The target is a DUF2859 domain-containing protein from Photobacterium.

Target sequence: MGKDRIAEAQGVIRFDRMSEIAKKAELEMHVKGDRQQLMKDALAAIFPVVTPSMKPKNGMTYTKLEKPLEGMTSSLAIIGSDQYSMQWLDANIKRFKRENVTVMLVDVHSDEQYANILERAQGLYVIPVNGQQIHDDTGLDYYPAYLTNLGFGQ

Starting minibinder sequence: MTKEELKKLVEKYPFEEVKEIMKGKGINIDEAGENIVSLYGETDDFESKSKLIDLLLELKKIIQ

Backbone model:
Amino acid sequence: MGKDRIAEAQGVIRFDRMSEIAKKAELEMHVKGDRQQLMKDALAAIFPVVTPSMKPKNGMTYTKLEKPLEGMTSSLAIIGSDQYSMQWLDANIKRFKRENVTVMLVDVHSDEQYANILERAQGLYVIPVNGQQIHDDTGLDYYPAYLTNLGFGQ
Amino acid sequence: MTKEELKKLVEKYPFEEVKEIMKGKGINIDEAGENIVSLYGETDDFESKSKLIDLLLELKKIIQ
Repeated sequence: MGKDRIAEAQGVIRFDRMSEIAKKAELEMHVKGDRQQLMKDALAAIFPVVTPSMKPKNGMTYTKLEKPLEGMTSSLAIIGSDQYSMQWLDANIKRFKRENVTVMLVDVHSDEQYANILERAQGLYVIPVNGQQIHDDTGLDYYPAYLTNLGFGQ
Repeated sequence: MTKEELKKLVEKYPFEEVKEIMKGKGINIDEAGENIVSLYGETDDFESKSKLIDLLLELKKIIQ
């Protein structure tokens, strides 16, 4: 009985959206009060976002998928935080806004870096997300890339 | 506001409207932060995930 309380107090239990653990953590934070630490912990639950199966590359040519992706009705721009991804985004931003493209940011190392990219994107949706599912579904292993249900390329 | 209420807002409204609704309700920042992170992990909808992370960045600005 005392060991379970010690484990909870020491934070041994993983944060898995458990309602009782979340309620206890909230109360403890109110008592010991550092909202800046709460925010750092929340952002650390999201950043960094990395996709080890994908690497920054340039000069890539179009790849046609063997089968069209099901359920994909809009195009995606897949980027990282590297210099070429940023240049590529800038070069295509008017097209992406016109076509209502969503930007998938599959490699970004901090919330500050994300915020800078979001400003650069001029109102496009930019979503920091692990790109493993994209890789698994399409074979896409590089960024930046434009992805449709039919294929991908630069 | 509850986690379920926040989920419905981000699914239904553009980011700026979600932000204004949360301000109007007098949102508890600590509670909102926990709910945002929890929903981010549960939500498959990319637009909702984008709104949730943008809300978290807005909360960070307020705390600073």

All structures and binding outcomes here are computed predictions, with no experiment behind them.

Step 1. What is the verdict on the binder replacement E42K: tighter, looser or the same predicted binding?

Result: Looser. The replacement reverses a charge in the binder's helix 3. Neither design is placed reliably on the target, so no contact explains the loss. The starting design remains the parent, the best design so far, on which the next step builds.

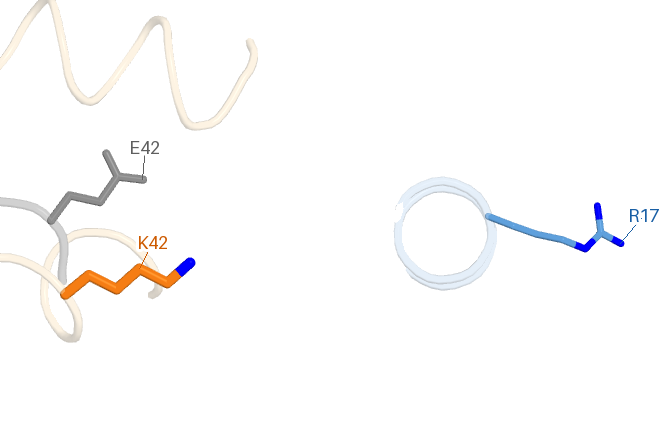
E42K is shown with target R17, with the old side chain in gray, the new one in orange and target residues in blue. Throughout, dashed lines are the polar contacts of just the one model drawn; the description keeps to bonds found in a majority of the models.

Step 2. Is binding predicted to be tighter or looser after E31H and E42D?

Result: Looser. In helix 3, one glutamate becomes a mostly neutral histidine and another a shorter acid. The binding position stays uncertain, and neither replacement can be blamed alone.

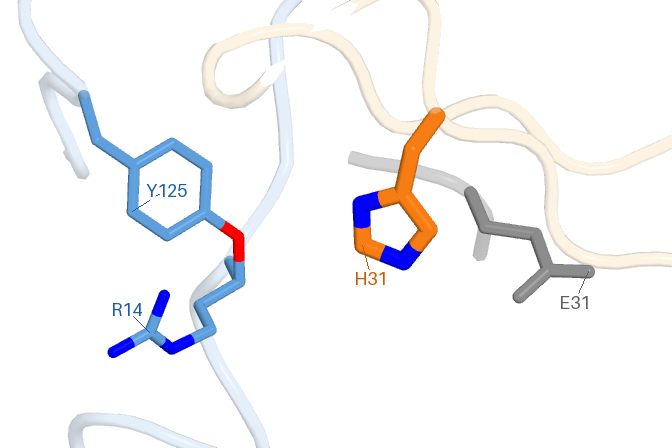
E31H is shown with target R14 and Y125, the old binder laid onto the new pose.

Step 3. Do D30I and K49D make the binder bind better in the model?

Result: No, it is predicted to bind worse. Helix 3 trades an acid for a branched hydrophobic side chain, and helix 4 has a positive charge turned negative. With no dependable pose, the cause is unclear.

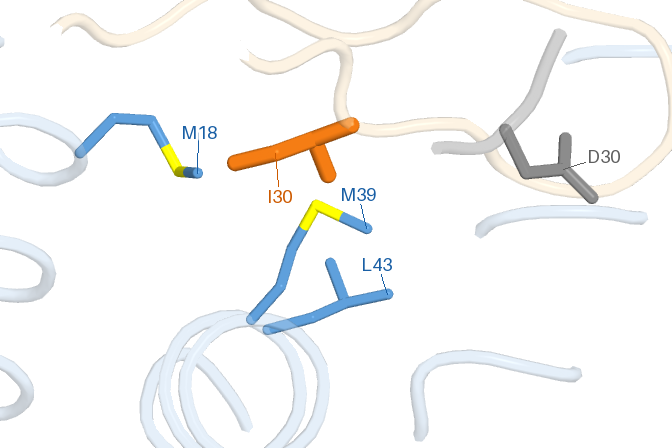
D30I is shown with target M18, M39 and L43, the old binder laid onto the new pose.

Step 4. If only variants with better predicted binding are worth keeping, does L56A qualify?

Result: It doesn't; predicted binding goes down. Alanine removes most of a hydrophobic side chain from helix 4. Lost packing surface is a plausible cause, but neither design docks clearly enough to show it.

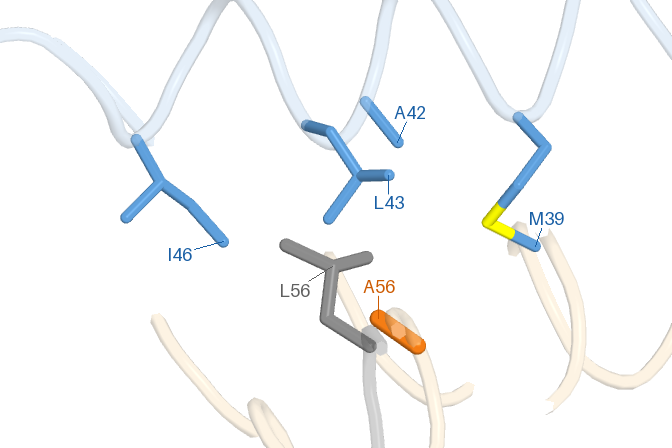
L56A is shown with target M39, A42, L43 and I46.

Step 5. Does K3H do anything to predicted binding at all?

Result: Not really, it is about neutral. Histidine replaces a flexible, positive side chain early in helix 1. The binder still has no settled place on the target, and the parent is kept.

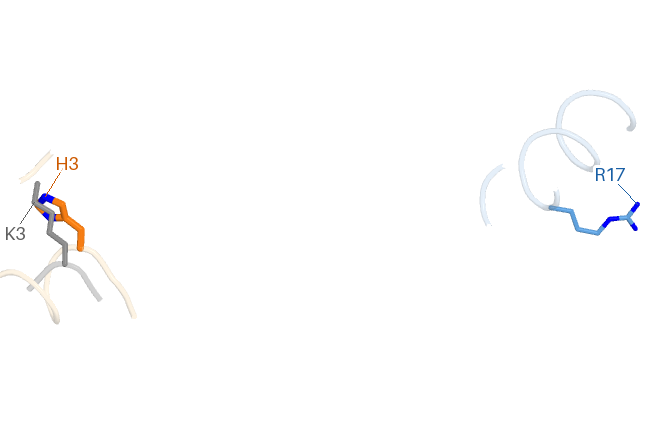
K3H is shown with target R17.

Step 6. Do N28H and E31H compromise modelled recognition of the target?

Result: Yes, predicted recognition suffers. Histidine rings replace an amide in the loop before helix 3 and an acid within that helix. Both variants carrying E31H fare worse, but each has a second replacement and neither offers trustworthy contacts.

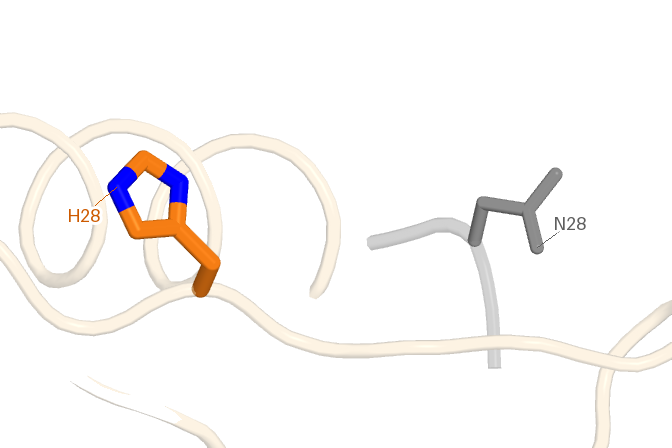
N28H is shown with the old binder laid onto the new pose and no target residue close enough to draw.

Step 7. What is the verdict on Y40N with F46P: tighter, looser or the same predicted binding?

Result: Looser. Helices 3 and 4 each lose an aromatic ring, and proline restricts the backbone of helix 4. Either effect could matter, though the poses are too uncertain to tell.

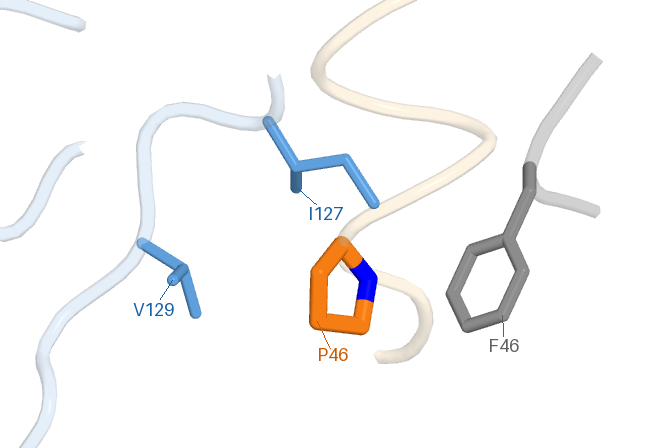
F46P is shown with target I127 and V129, the old binder laid onto the new pose.

Step 8. Is tighter or looser binding expected after K49E?

Result: Looser. As in step 3, an acid replaces this helix 4 lysine, now with no other change. The position seems to prefer lysine to a negative charge, although no partner on the target can be identified.

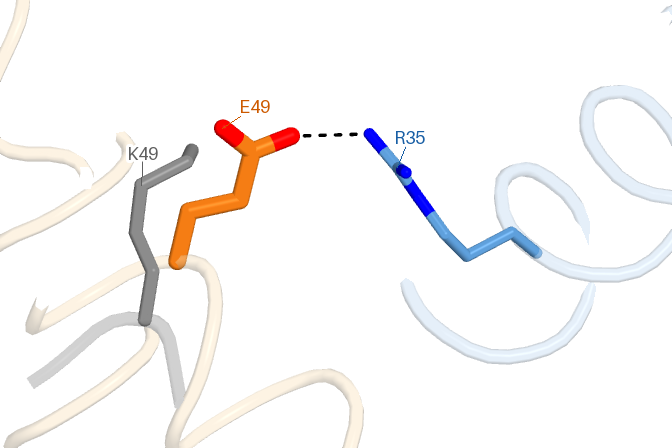
K49E is shown with target R35, the old binder laid onto the new pose.

Step 9. Do N28L and E34K improve the binder's predicted hold on the target?

Result: No, it stays about the same. This variant can be placed on the target, but its new side chains do little there. The loop leucine finds no consistent partner, and the helix 3 lysine only grazes target L38. Neither is carried forward.

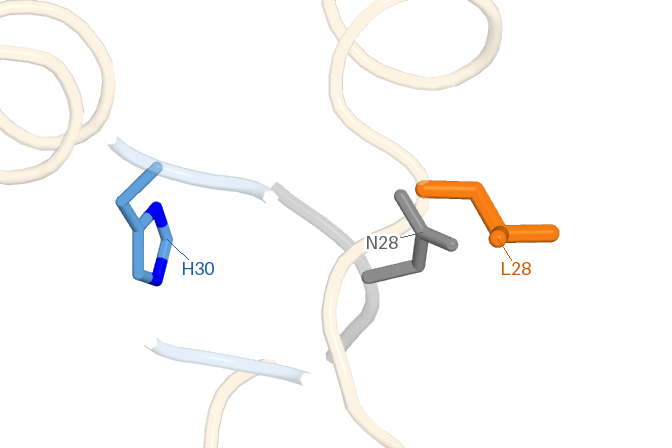
N28L is shown with target H30.

Step 10. Does Y40L with E42R qualify as a predicted improvement?

Result: It doesn't; computed binding falls. In helix 3, leucine replaces a larger aromatic side chain, and position 42 again turns positive. The loss echoes E42K, but Y40L may share the blame, and there is no reliable pose to consult.

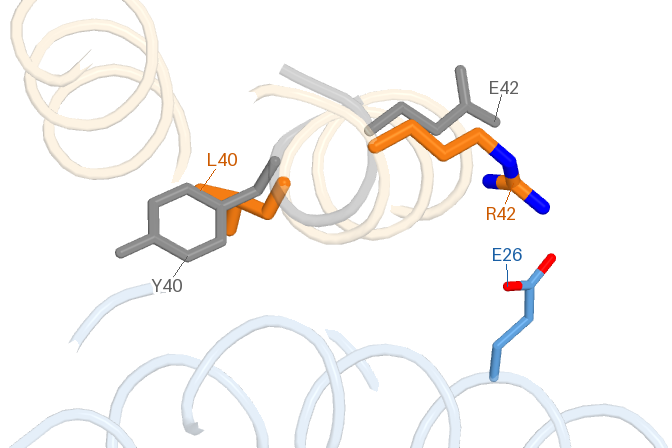
Y40L and E42R are shown with target E26, the old binder laid onto the new pose.

Step 11. Do I29Q and I53Y have any effect on modelled binding?

Result: Yes, they weaken it. One isoleucine, in helix 3, becomes polar, and another, in helix 4, becomes a bulky aromatic. Disturbed hydrophobic packing is a reasonable guess, with no dependable contacts to support it.

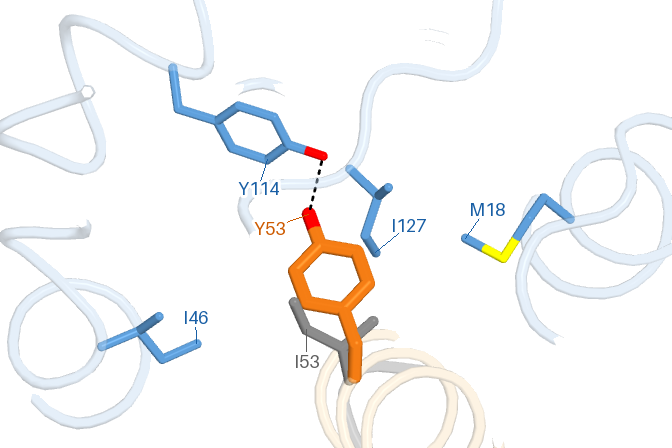
I53Y is shown with target M18, I46, Y114 and I127, the old binder laid onto the new pose.

Step 12. Are K3D and N28T expected to compromise recognition of the target?

Result: Yes, predicted recognition declines. Helix 1 has a charge reversed, and the loop gains a branched polar side chain. The docking remains unresolved and gives no explanation. The starting design is still the parent.

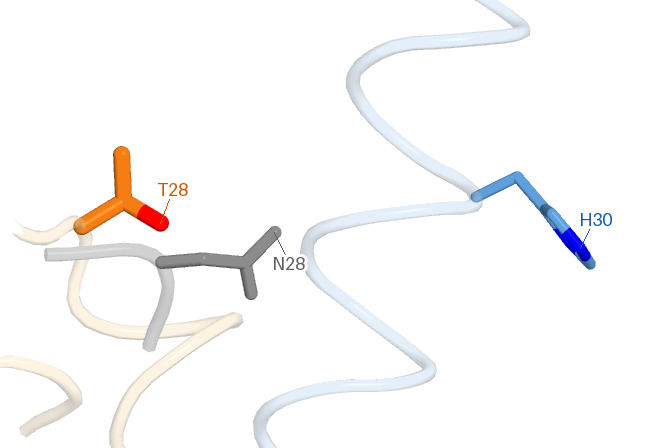
N28T is shown with target H30.

Step 13. What is the verdict on D54R: tighter, looser or the same predicted binding?

Result: Far tighter. Unlike its parent, this variant takes a well-defined pose, with R54 in helix 4 lying against target L118. Arginine's long hydrocarbon stem may reach a nonpolar surface that suits a short, charged aspartate poorly. The charge reversal could also help, although the contact seen is packing. This replacement alone produces the gain, and the variant becomes the parent.

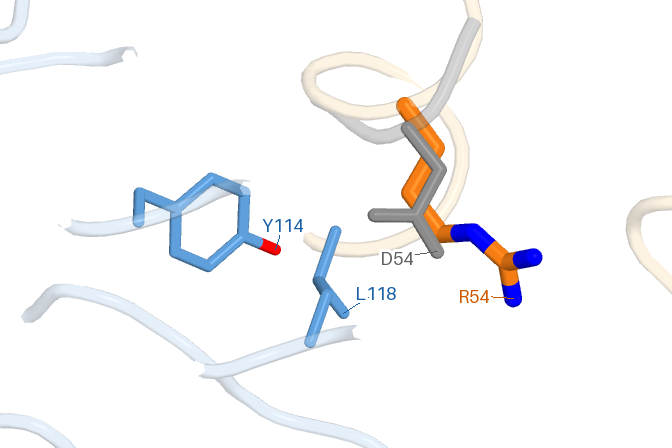
D54R is shown with target Y114 and L118.

Step 14. Is binding predicted to be tighter or looser after F46E and I63Y?

Result: Far tighter. Both replacements are in helix 4. Binder F46 rests on target M104 and I127, whereas E46 meets target V129. Binder Y63 keeps the same target neighbours as isoleucine: R35, Q36 and M39.

Contacts also move elsewhere. Binder E34 and V37 pick up target L38, and binder S50 picks up target I127. Binder I29, I53 and L56 lose target R35, P128 and M39, respectively. This suggests that the binder seats itself differently, but neither replacement can take the credit alone. Both pass into the new parent.

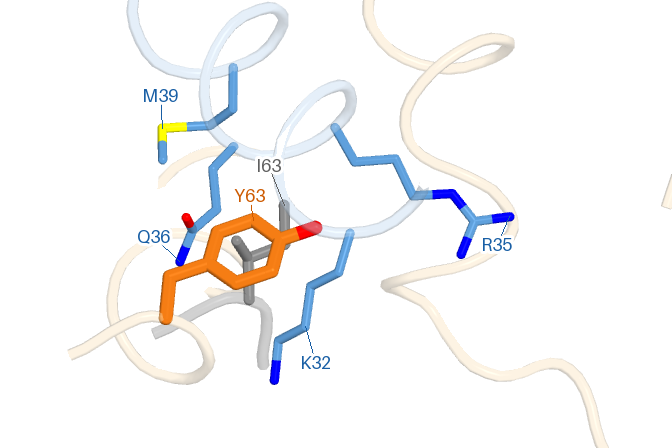
I63Y is shown with target K32, R35, Q36 and M39.

Step 15. Do G33I and Y63I make the binder bind better in the model?

Result: Yes, predicted binding goes up. In helix 3, G33 scarcely reaches target L38, while I33 nestles against both L38 and M39. Binder position 63 returns to isoleucine, keeping target R35 and M39 but losing Q36. Binder I29 and I53 regain target R35 and P128, respectively, and binder D30 gains target L38.

Isoleucine plausibly fills a hydrophobic gap left by glycine and may steady the helix, though the two replacements are not tested separately. This variant becomes the parent.

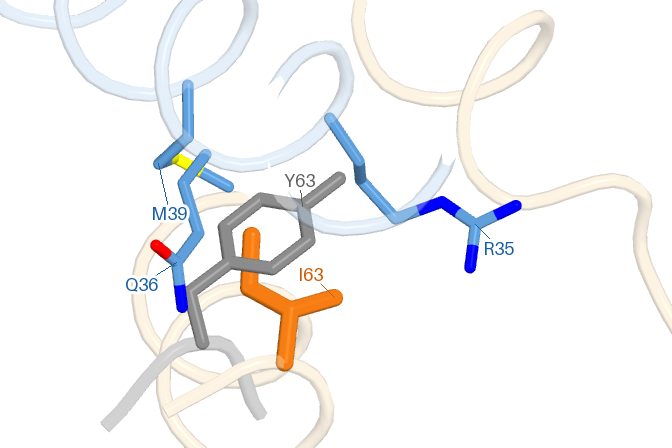
Y63I is shown with target R35, Q36 and M39, the old binder laid onto the new pose.

Step 16. With room only for predicted improvements, do E46D and Q64N earn a place?

Result: They don't; predicted binding is about flat. Each side chain shortens by one carbon and keeps its chemistry. Binder D46 still meets target V129. At the binder's tail, Q64 brushes target K32 and Q36, and N64 only Q36, so little is lost. The parent stays.

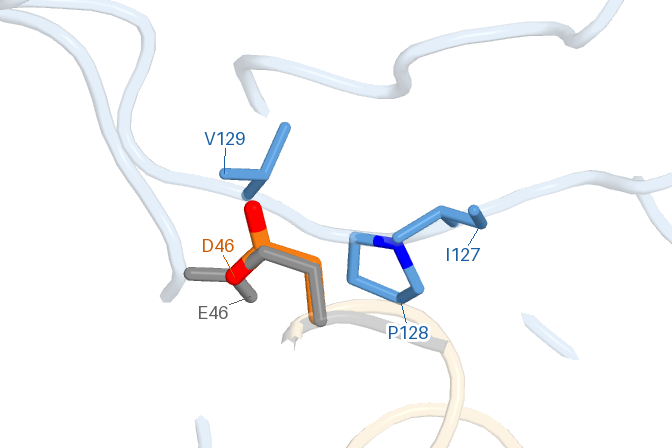
E46D is shown with target I127, P128 and V129.

Step 17. Does L56D do anything to predicted binding?

Result: Yes, it weakens it greatly. In the parent, L56 in helix 4 sits against target M39, A42 and L43, a nonpolar patch. With aspartate, the binder no longer has a reliable pose. Losing leucine's packing and forcing a charge against that patch are likely causes, in line with the loss from L56A in step 4. Leucine is retained.

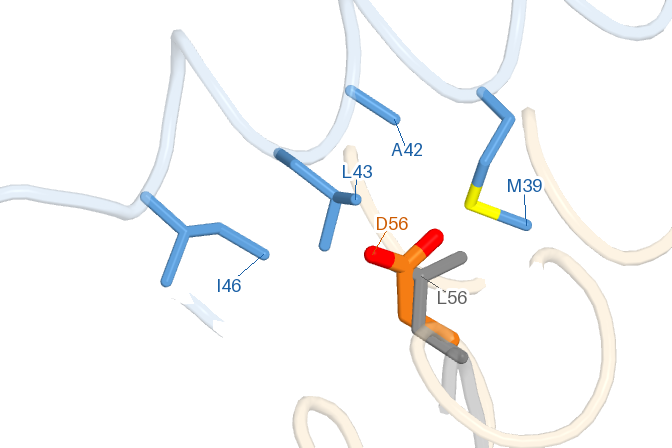
L56D is shown with target M39, A42, L43 and I46, the variant laid onto the parent's pose.

Step 18. Does E47W compromise modelled recognition of the target?

Result: No, predicted recognition is essentially unaffected. E47 in helix 4 lies against target Y125 and hydrogen bonds to it, including through the backbone. Tryptophan gives up those bonds but spreads across target T102, Y125 and I127. Broader packing may offset the lost polar contacts. The parent keeps E47.

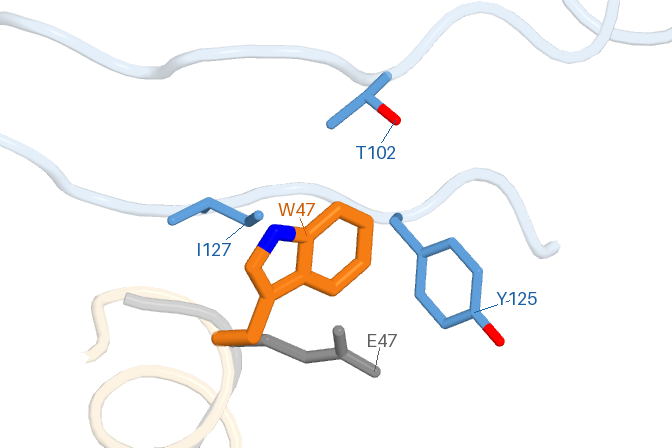
E47W is shown with target T102, Y125 and I127.

Step 19. What is the verdict on D30A: tighter, looser or the same predicted binding?

Result: About the same. D30 in helix 3 forms a salt bridge with target R35 and leans on L38, while alanine keeps only a faint touch on L38. The salt bridge apparently adds little, perhaps because water competes for both charges. The parent is unchanged.

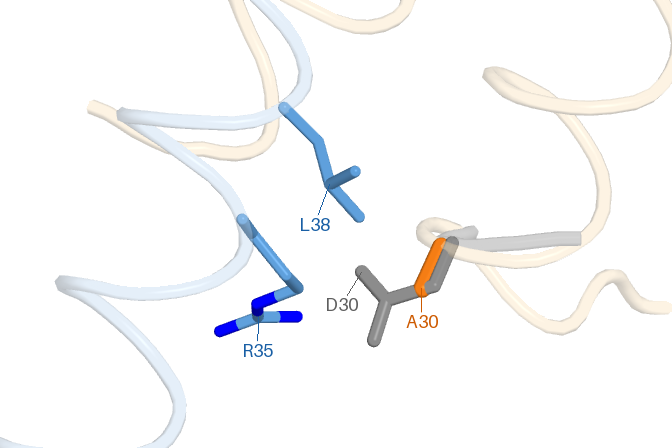
D30A is shown with target R35 and L38.

The best design overall is the step 15 variant, which differs from the start by G33I, F46E and D54R. It is predicted to bind far better, with a confidently modelled interface.

Final sequence: MTKEELKKLVEKYPFEEVKEIMKGKGINIDEAIENIVSLYGETDDEESKSKLIRLLLELKKIIQ

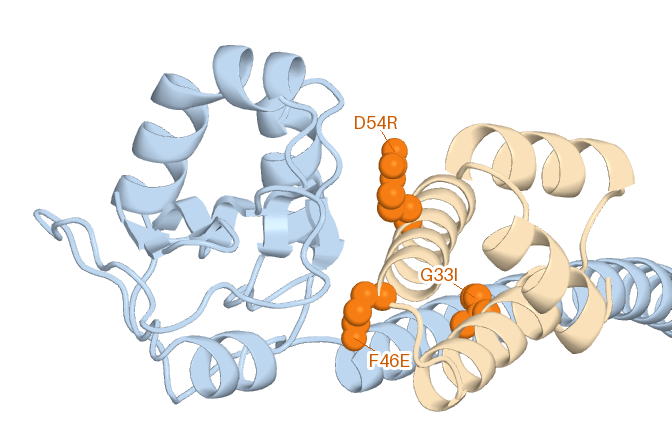
The whole final complex is shown with the target in pale blue, the binder in pale orange and the side chains that differ from the start as orange spheres.

Against this target, the predictions favor largely hydrophobic packing from binder helices 3 and 4. The clearest preferences are leucine at binder position 56, against target M39, A42 and L43, and arginine over aspartate at 54, against target Y114 and L118. Nearby, binder I53 covers target I46, F47, Y114 and P128, and binder L57 meets target D111, Y114 and A115. Binder K60 adds salt bridges to target D111 and E112, though neither it nor L57 is varied here.

Along helix 3, the favored design sets I33 against target L38 and M39, V37 against target A42, and Y40 against target I46. Either acid serves at binder position 46, beside target V129. The gains involving positions 33 and 46 both come from paired replacements, so their individual worth is uncertain. Binder positions 30 and 47 are tolerant, giving up a salt bridge or hydrogen bonds at little predicted cost.

The predictions argue against an acid at binder positions 49, 54 or 56, alanine at 56 and lysine at 42. Above all, they favor side chains with enough hydrocarbon to cover the nonpolar patches on the target's helices.